The target is cytochrome b562 from an unclassified Marinomonas.

Target sequence: MKRFFATCVCLISTTAFAQGSCEETNLYQYMEDLKTELKSFSFEVKKGDLAQAGTRIDLMKSLLSQSRDEEPFLFREKGLEGEELTLRQSQYQKGIDRLIGQFEKIESAIEKNDAAQVKALLSDVGKSRKKGHRAFNGDC

Starting minibinder sequence: SEEVEEELDELFEQLLAAVDDQDAQEAIFKQMVRVAYGVEELSEEVEAEIFDAVQEFQLAELRYKNNREKLYQLVQLYIQRFGALIAAQ

The predicted pose of the binder on its target:
């Protein structure tokens, strides 16, 4: 006679994230994956293992290409529309294209076994990522 | 000096002509800073500020279109801001 009370589980109010957040975007995930690959790349370059580092370039360029097709969350957060959205998206995509081009130069330098040039270009990648985060990622 | 001011005015005309060419606009802003403050090398911090200013200038071009006076005033404010940053270094 006593076995039919299921505890009414209050569905914990976690529906707030259904409104979308920066961390729920594909772009956030691509940038986190890029950060992980770039850390390993940098370590391998410092060890002089250019062959191992070079194996990561195709994945890093692929993550950037997928990022290029995304719209930064900051633009939605600011409510950008029309010509201003188009302009800001173009500025974002140009920043991504610069990064892709930098990795293409790194790939060429690896093919020439030019460790000094690889390190210099990697420094340029770091500067470009910092500028991009300031301009497009906000607090994400 | 008059020569610096004339050179800066010429660079401003080049800046207006470089519509939608962010790389050219960035190079022009860098040259304006070099001319205005007599510096040859720009720090990473100044270059980052120039990068941001170019993006802001492109938005200003969209908003103000053919209002050369407003765009000129904006560029002067950017150049002054860069000078303050240089002086702090």

All structures and effects on binding here are computed, not measured, and may be mistaken.

The first mutant changes L to G at position 62, in the binder's third helix, and is expected to be a much weaker binder. The leucine rests against the target's E83, E84 and L87, whereas with glycine no reliable bound arrangement emerges. Glycine removes the side chain and also tends to loosen a helix, so either effect could be responsible. The starting design remains the parent sequence, the best so far and the one on which substitutions are made.

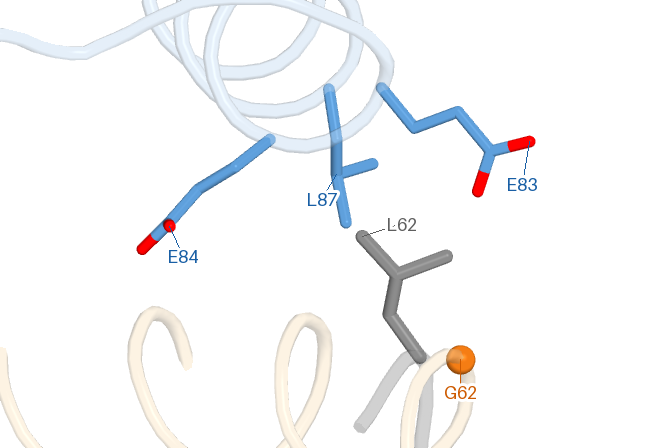
L to G at position 62, with the old side chain in gray, the new residue in orange and the target's E83, E84 and L87 in blue. In every panel, a dashed line is a polar contact in that particular model; the discussion ignores those that don't recur across predictions.

Next door, R to Q at position 63 leaves predicted binding about the same. The arginine forms a salt bridge with the target's E84, while glutamine finds no lasting partner. Elsewhere, the binder's A48 gains a backbone hydrogen bond to the target's R134, and the binder's Q22 leaves the target's K94. The salt bridge seems dispensable, but with no advantage to the change, R63 stays.

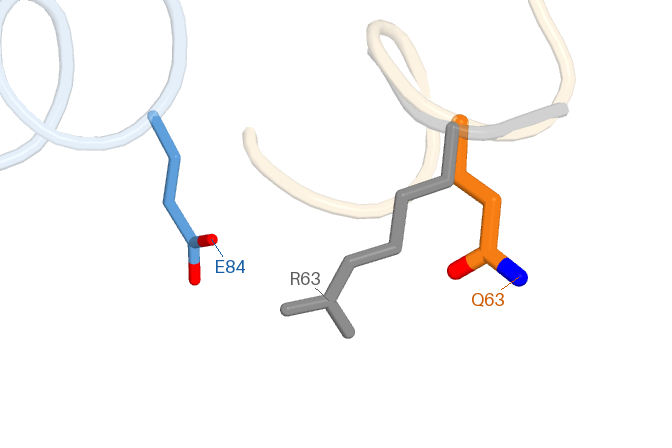
R to Q at position 63, shown with the target's E84.

With Q to I at position 58, also in the third helix, the design is expected to be a far weaker binder. The glutamine lies against the target's L87 and hydrogen bonds to its Q91; the mutant cannot be placed on the target with confidence. Isoleucine has no side-chain amide to make that bond, which may explain the loss.

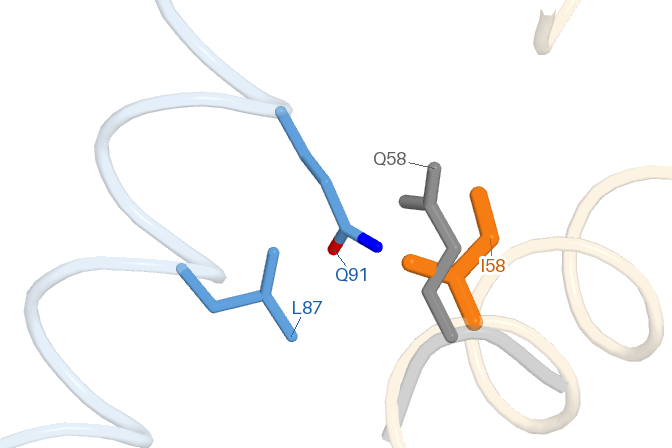
Q to I at position 58, shown with the target's L87 and Q91.

Q to L at position 58 is also expected to give a much weaker binder, and again the model settles on no convincing complex. Leucine suits a helix better than isoleucine does, so the likelier problem is the missing polar contact with the target's Q91.

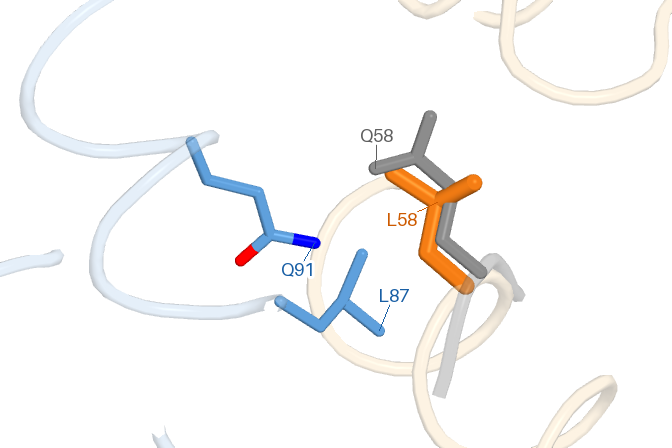
Q to L at position 58, beside the target's L87 and Q91.

A mutant with L to H at position 62 is expected to be a far weaker binder. Histidine touches and hydrogen bonds to the target's E83, but gives up leucine's packing on E84 and L87. The binder also loses the links from its D23, Q55 and Q58 to the target's K94, R88 and L87, respectively. A new hydrogen bond apparently cannot make up for a poorer nonpolar fit.

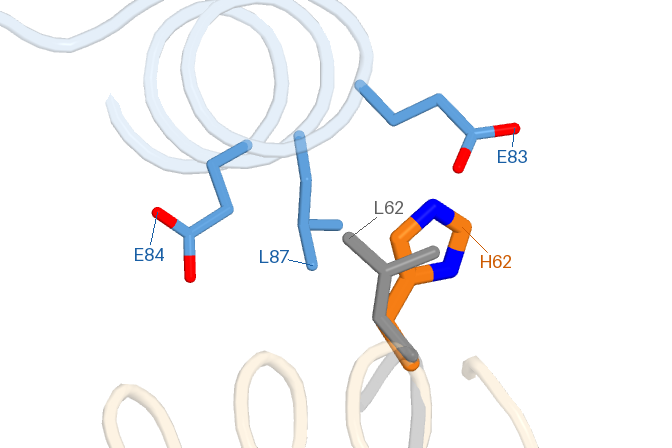
L to H at position 62, with the target's E83, E84 and L87.

Changing Q to L at position 55, in the third helix, yields what is expected to be a much stronger binder. Glutamine's hydrogen bond to the target's R88 disappears, while the packing and backbone hydrogen bond with its Q91 persist. Leucine now reaches the target's F136, and the binder's F51 gains contact with the target's A135. Covering these nonpolar residues probably outweighs the lost bond. This mutant becomes the parent sequence.

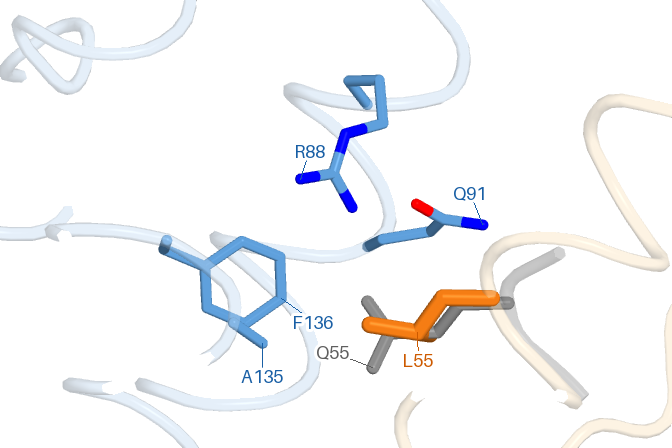
Q to L at position 55, with the target's R88, Q91, A135 and F136.

On that background, Q to V at position 58 is expected to make a much weaker binder. No dependable complex is found, so there are no new contacts to inspect. Valine is short and nonpolar, and presumably cannot replace a glutamine that both touches the target's L87 and hydrogen bonds to its Q91.

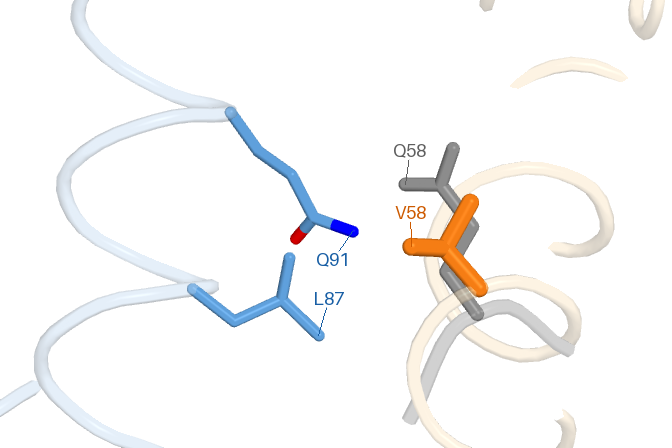
Q to V at position 58, with the target's L87 and Q91.

The substitution A to W at position 48, in the third helix, is expected to produce a far weaker binder. Alanine only grazes the target's K131 and R134, whereas tryptophan lies against its K130 and K131. The added packing does not explain the result, though so large a ring may be hard to accommodate here.

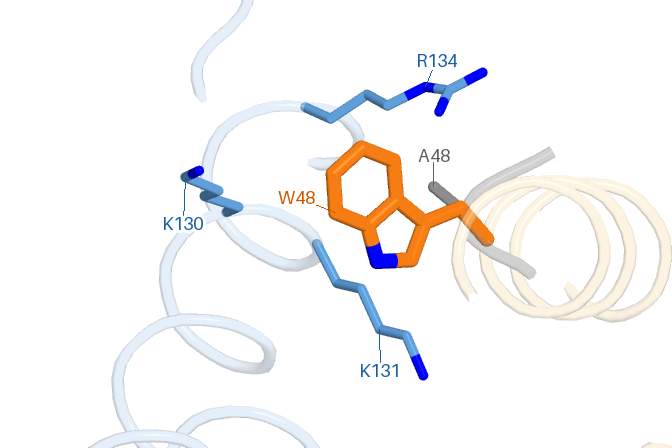
A to W at position 48, with the target's K130, K131 and R134.

In the second helix, E to R at position 26 is expected to give a weaker binder. In the parent sequence this glutamate forms a salt bridge with the target's K131, but arginine holds no stable contact. The binder's Q22 and F51 also come away from the target's K94 and A135, respectively. A positive charge is probably unwelcome opposite a surface rich in lysine and arginine.

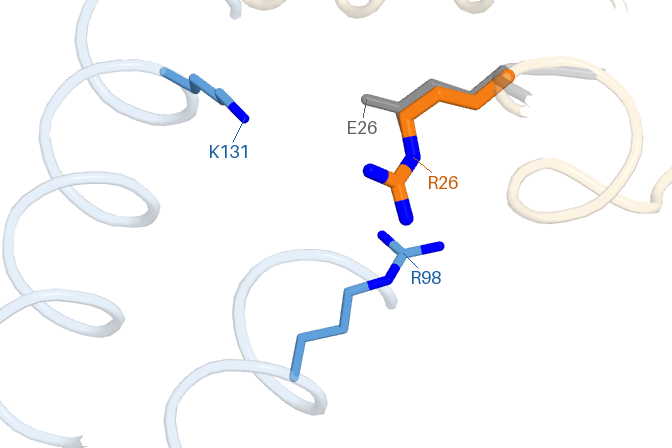
E to R at position 26, with the target's R98 and K131.

A much weaker binder is expected from L to T at position 62. Where leucine packs against the target's E83, E84 and L87, threonine merely brushes E83 and L87. The binder's A48 picks up contact with the target's K131, but that does not appear to compensate. Threonine is likely too short and polar to fill leucine's place.

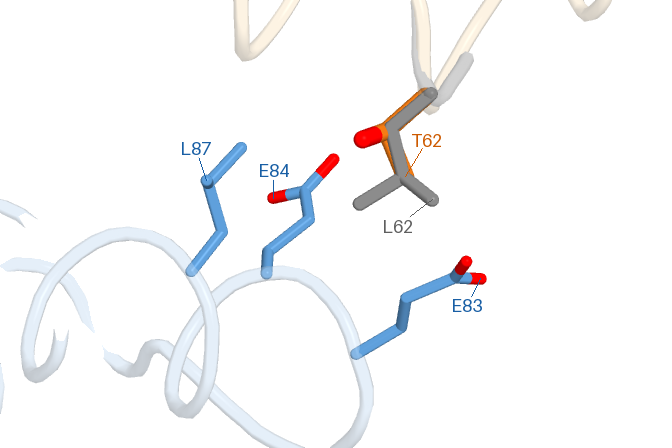
L to T at position 62, with the target's E83, E84 and L87.

The mutant carrying Q to D at position 22, in the second helix, is expected to be a weaker binder. Packing against the target's K94 turns into a salt bridge with it, while the binder's E26 loses its bridge to the target's K131. The new charge may simply rearrange the pairing in an already acidic stretch of the binder, at the cost of glutamine's packing.

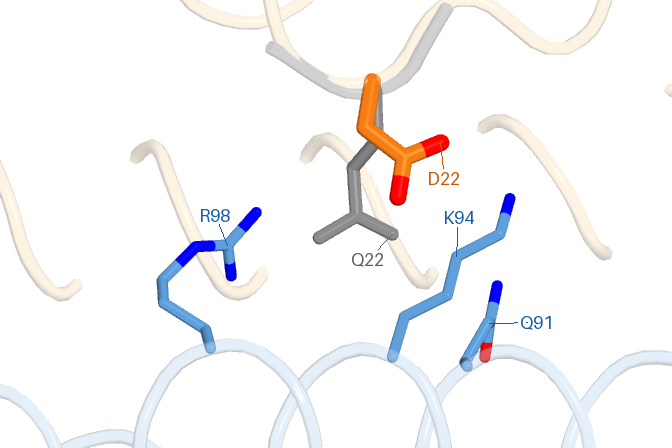
Q to D at position 22, with the target's Q91, K94 and R98.

Reversing a charge, R to E at position 63 is expected to leave binding essentially unchanged. The salt bridge to the target's E84 goes, as does packing by the binder's L62 and F51 on the target's E84 and A135. Meanwhile the binder's E26 switches from the target's K131 to its R98, and the binder's A48 meets K131. Such tolerance suggests that the arginine contributes little. The parent sequence is kept.

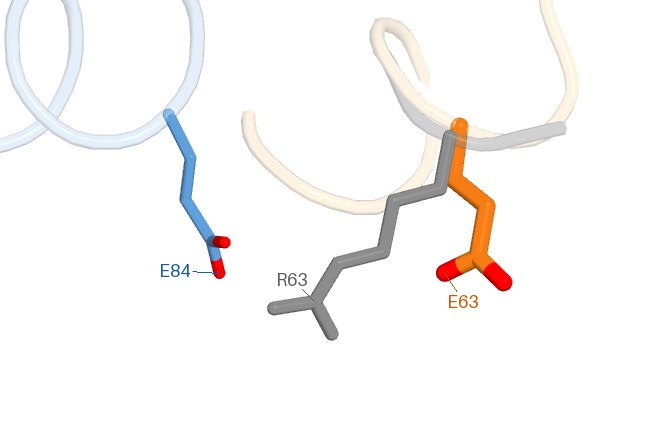
R to E at position 63, with the target's E84.

With L to Y at position 59, in the third helix, the design is expected to be a much weaker binder. Tyrosine keeps leucine's packing on the target's E84 and L87, adding contact with R88 and a hydrogen bond to E84. However, the binder's R63 and F51 lose the target's E84 and A135, and its E26 moves from the target's K131 to R98. The larger ring may shift how the helix sits, despite the local gains.

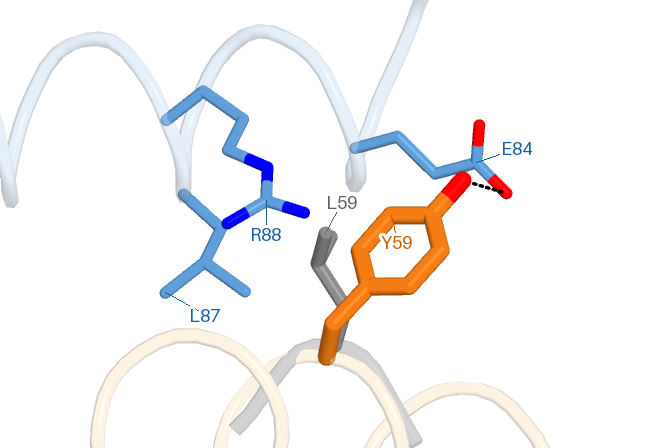
L to Y at position 59, with the target's E84, L87 and R88.

Q to S at position 22 is expected to result in a weaker binder. Glutamine leans on the target's K94, while serine makes no persistent contact. Serine and aspartate are both shorter than glutamine, so the reach to lie along that lysine may be what matters.

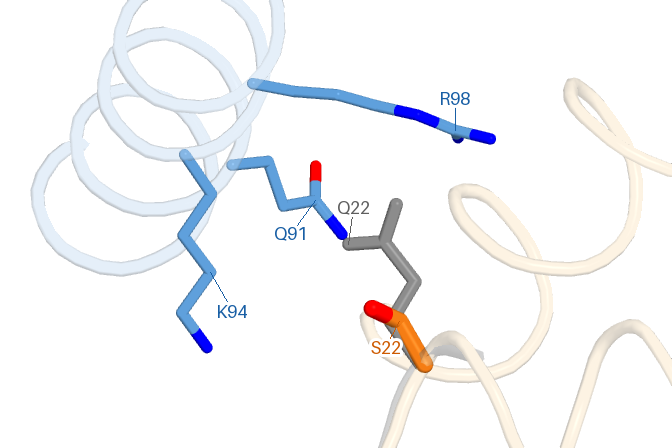
Q to S at position 22, with the target's Q91, K94 and R98.

For Q to W at position 58, the expectation is a far weaker binder. Glutamine's contacts with the target's L87 and Q91 give way to a complex too uncertain to interpret. Tryptophan can donate a hydrogen bond, but its bulky ring probably cannot reproduce the geometry of a slender, flexible amide side chain.

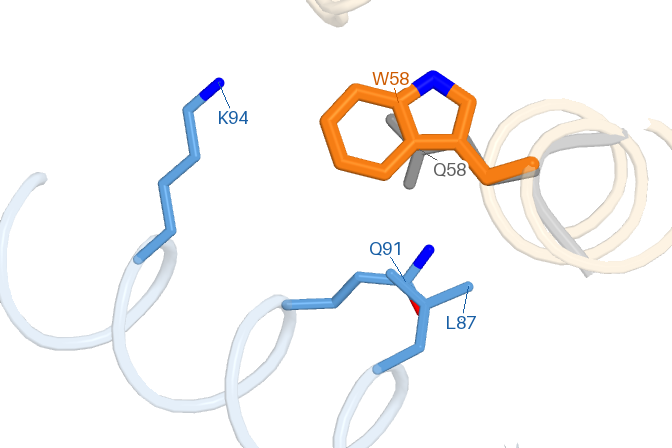
Q to W at position 58, with the target's L87, Q91 and K94.

The mutant with F to Y at position 51, in the third helix, is expected to be a stronger binder. The ring still lies against the target's K131 and A135 and now also meets its F136. The binder's E26 trades its salt bridge with the target's K131 for one with R98. No hydrogen bond to the target appears for the new hydroxyl, so the benefit may come from better seating of the ring. Y51 joins L55 in the parent sequence.

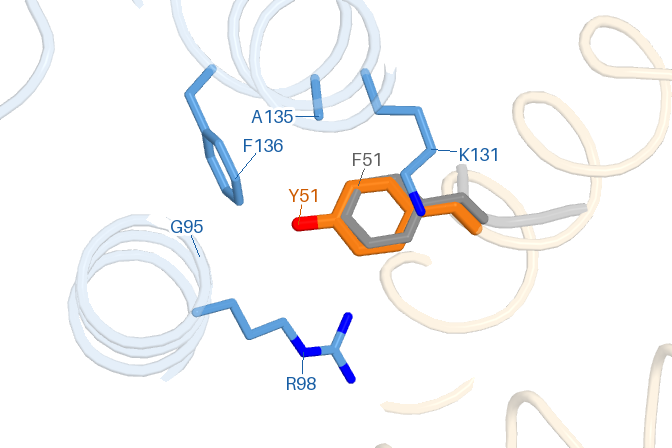
F to Y at position 51, with the target's G95, R98, K131, A135 and F136.

From there, L to Y at position 55 is expected to give a much weaker binder. Tyrosine retains leucine's contacts with the target's Q91 and F136 and adds A135, while the binder's E26 and D52 gain contacts with the target's K131 and R134. Yet the binder's Y51 loses the target's F136, and its Q22 and D23 both let go of the target's K94. The neighboring tyrosines may crowd each other in a space that leucine fits.

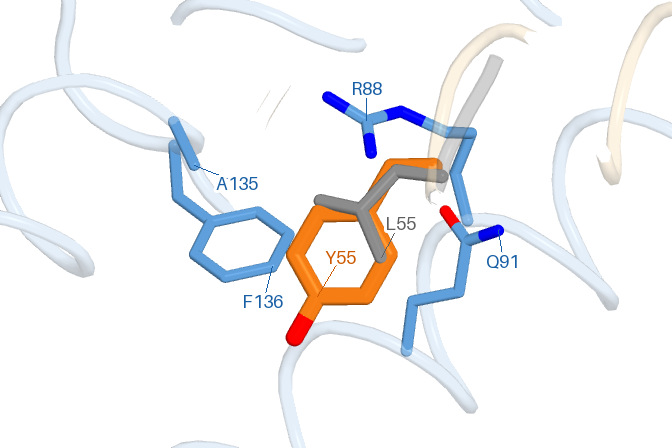
L to Y at position 55, with the target's R88, Q91, A135 and F136.

A weaker binder is expected from Y to H at position 51. Histidine keeps contact with the target's K131 but not its A135 or F136, and salt bridges from the binder's E26 and E44 to the target's R98 and K130 are lost. The smaller, more polar ring seems less able to cover the nonpolar patch.

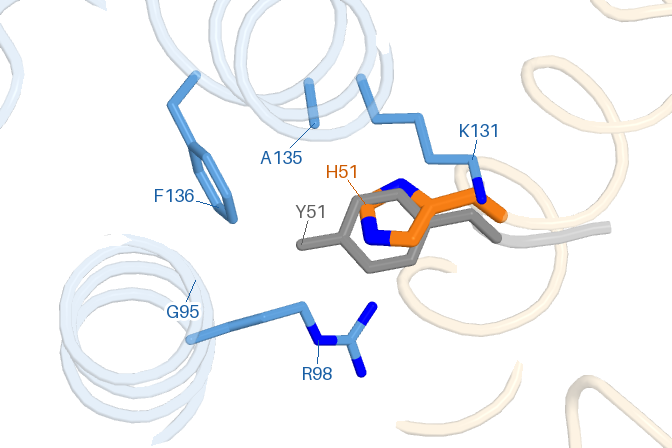
Y to H at position 51, with the target's G95, R98, K131, A135 and F136.

After R to I at position 63, the mutant is expected to bind about as well as the parent sequence. Isoleucine drops the salt bridge to the target's E84 and forms nothing steady in its place. The binder's Y51 also loses the target's A135 and F136, and its L59 loses the target's R88; the contacts do not explain why this costs so little. The substitution is not carried forward.

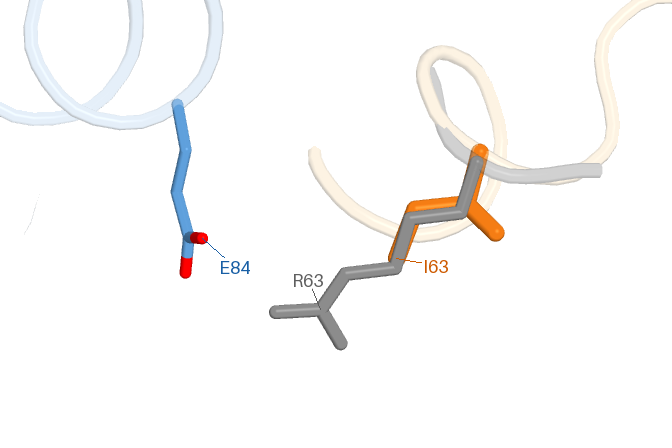
R to I at position 63, with the target's E84.

The best design overall combines Q to L at position 55 with F to Y at position 51. It is expected to be a much stronger binder than the starting design, and its interface is modelled with confidence.

Final sequence: SEEVEEELDELFEQLLAAVDDQDAQEAIFKQMVRVAYGVEELSEEVEAEIYDAVLEFQLAELRYKNNREKLYQLVQLYIQRFGALIAAQ

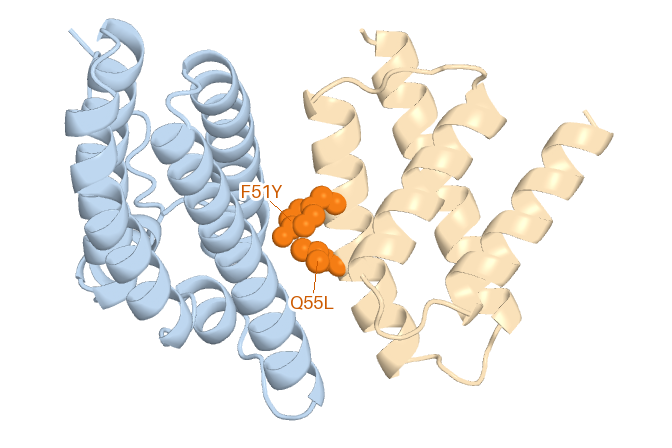
The whole final complex, with the target in pale blue, the binder in pale orange and the substituted Y51 and L55 side chains as orange spheres.

Against this target, the predictions favor an interface carried by the binder's third helix, at positions 51, 55, 58, 59 and 62. Tyrosine at 51 and leucine at 55 cover the target's nonpolar patch at A135 and F136. Glutamine at 58 supplies a hydrogen bond to the target's Q91, and none of the hydrophobic replacements tried is tolerated. Leucines at 59 and 62 provide medium-sized nonpolar packing around the target's E83, E84 and L87.

Around this core, the favored design sets its acidic D23, E26, E44, E49 and D52 against the target's basic K94, R98, K130 and R134, although of these acids only E26 is tested by substitution. Glutamine is preferred to shorter residues at binder position 22, while position 63 accepts charged, polar and nonpolar side chains alike.

The predictions argue against large rings at binder positions 48, 55, 58 and 59, small or polar residues at 62, histidine at 51 and a positive charge at 26. They appear to reward side chains that fit without disturbing their neighbors, since an extra hydrogen bond or salt bridge often comes with losses elsewhere and weaker expected binding.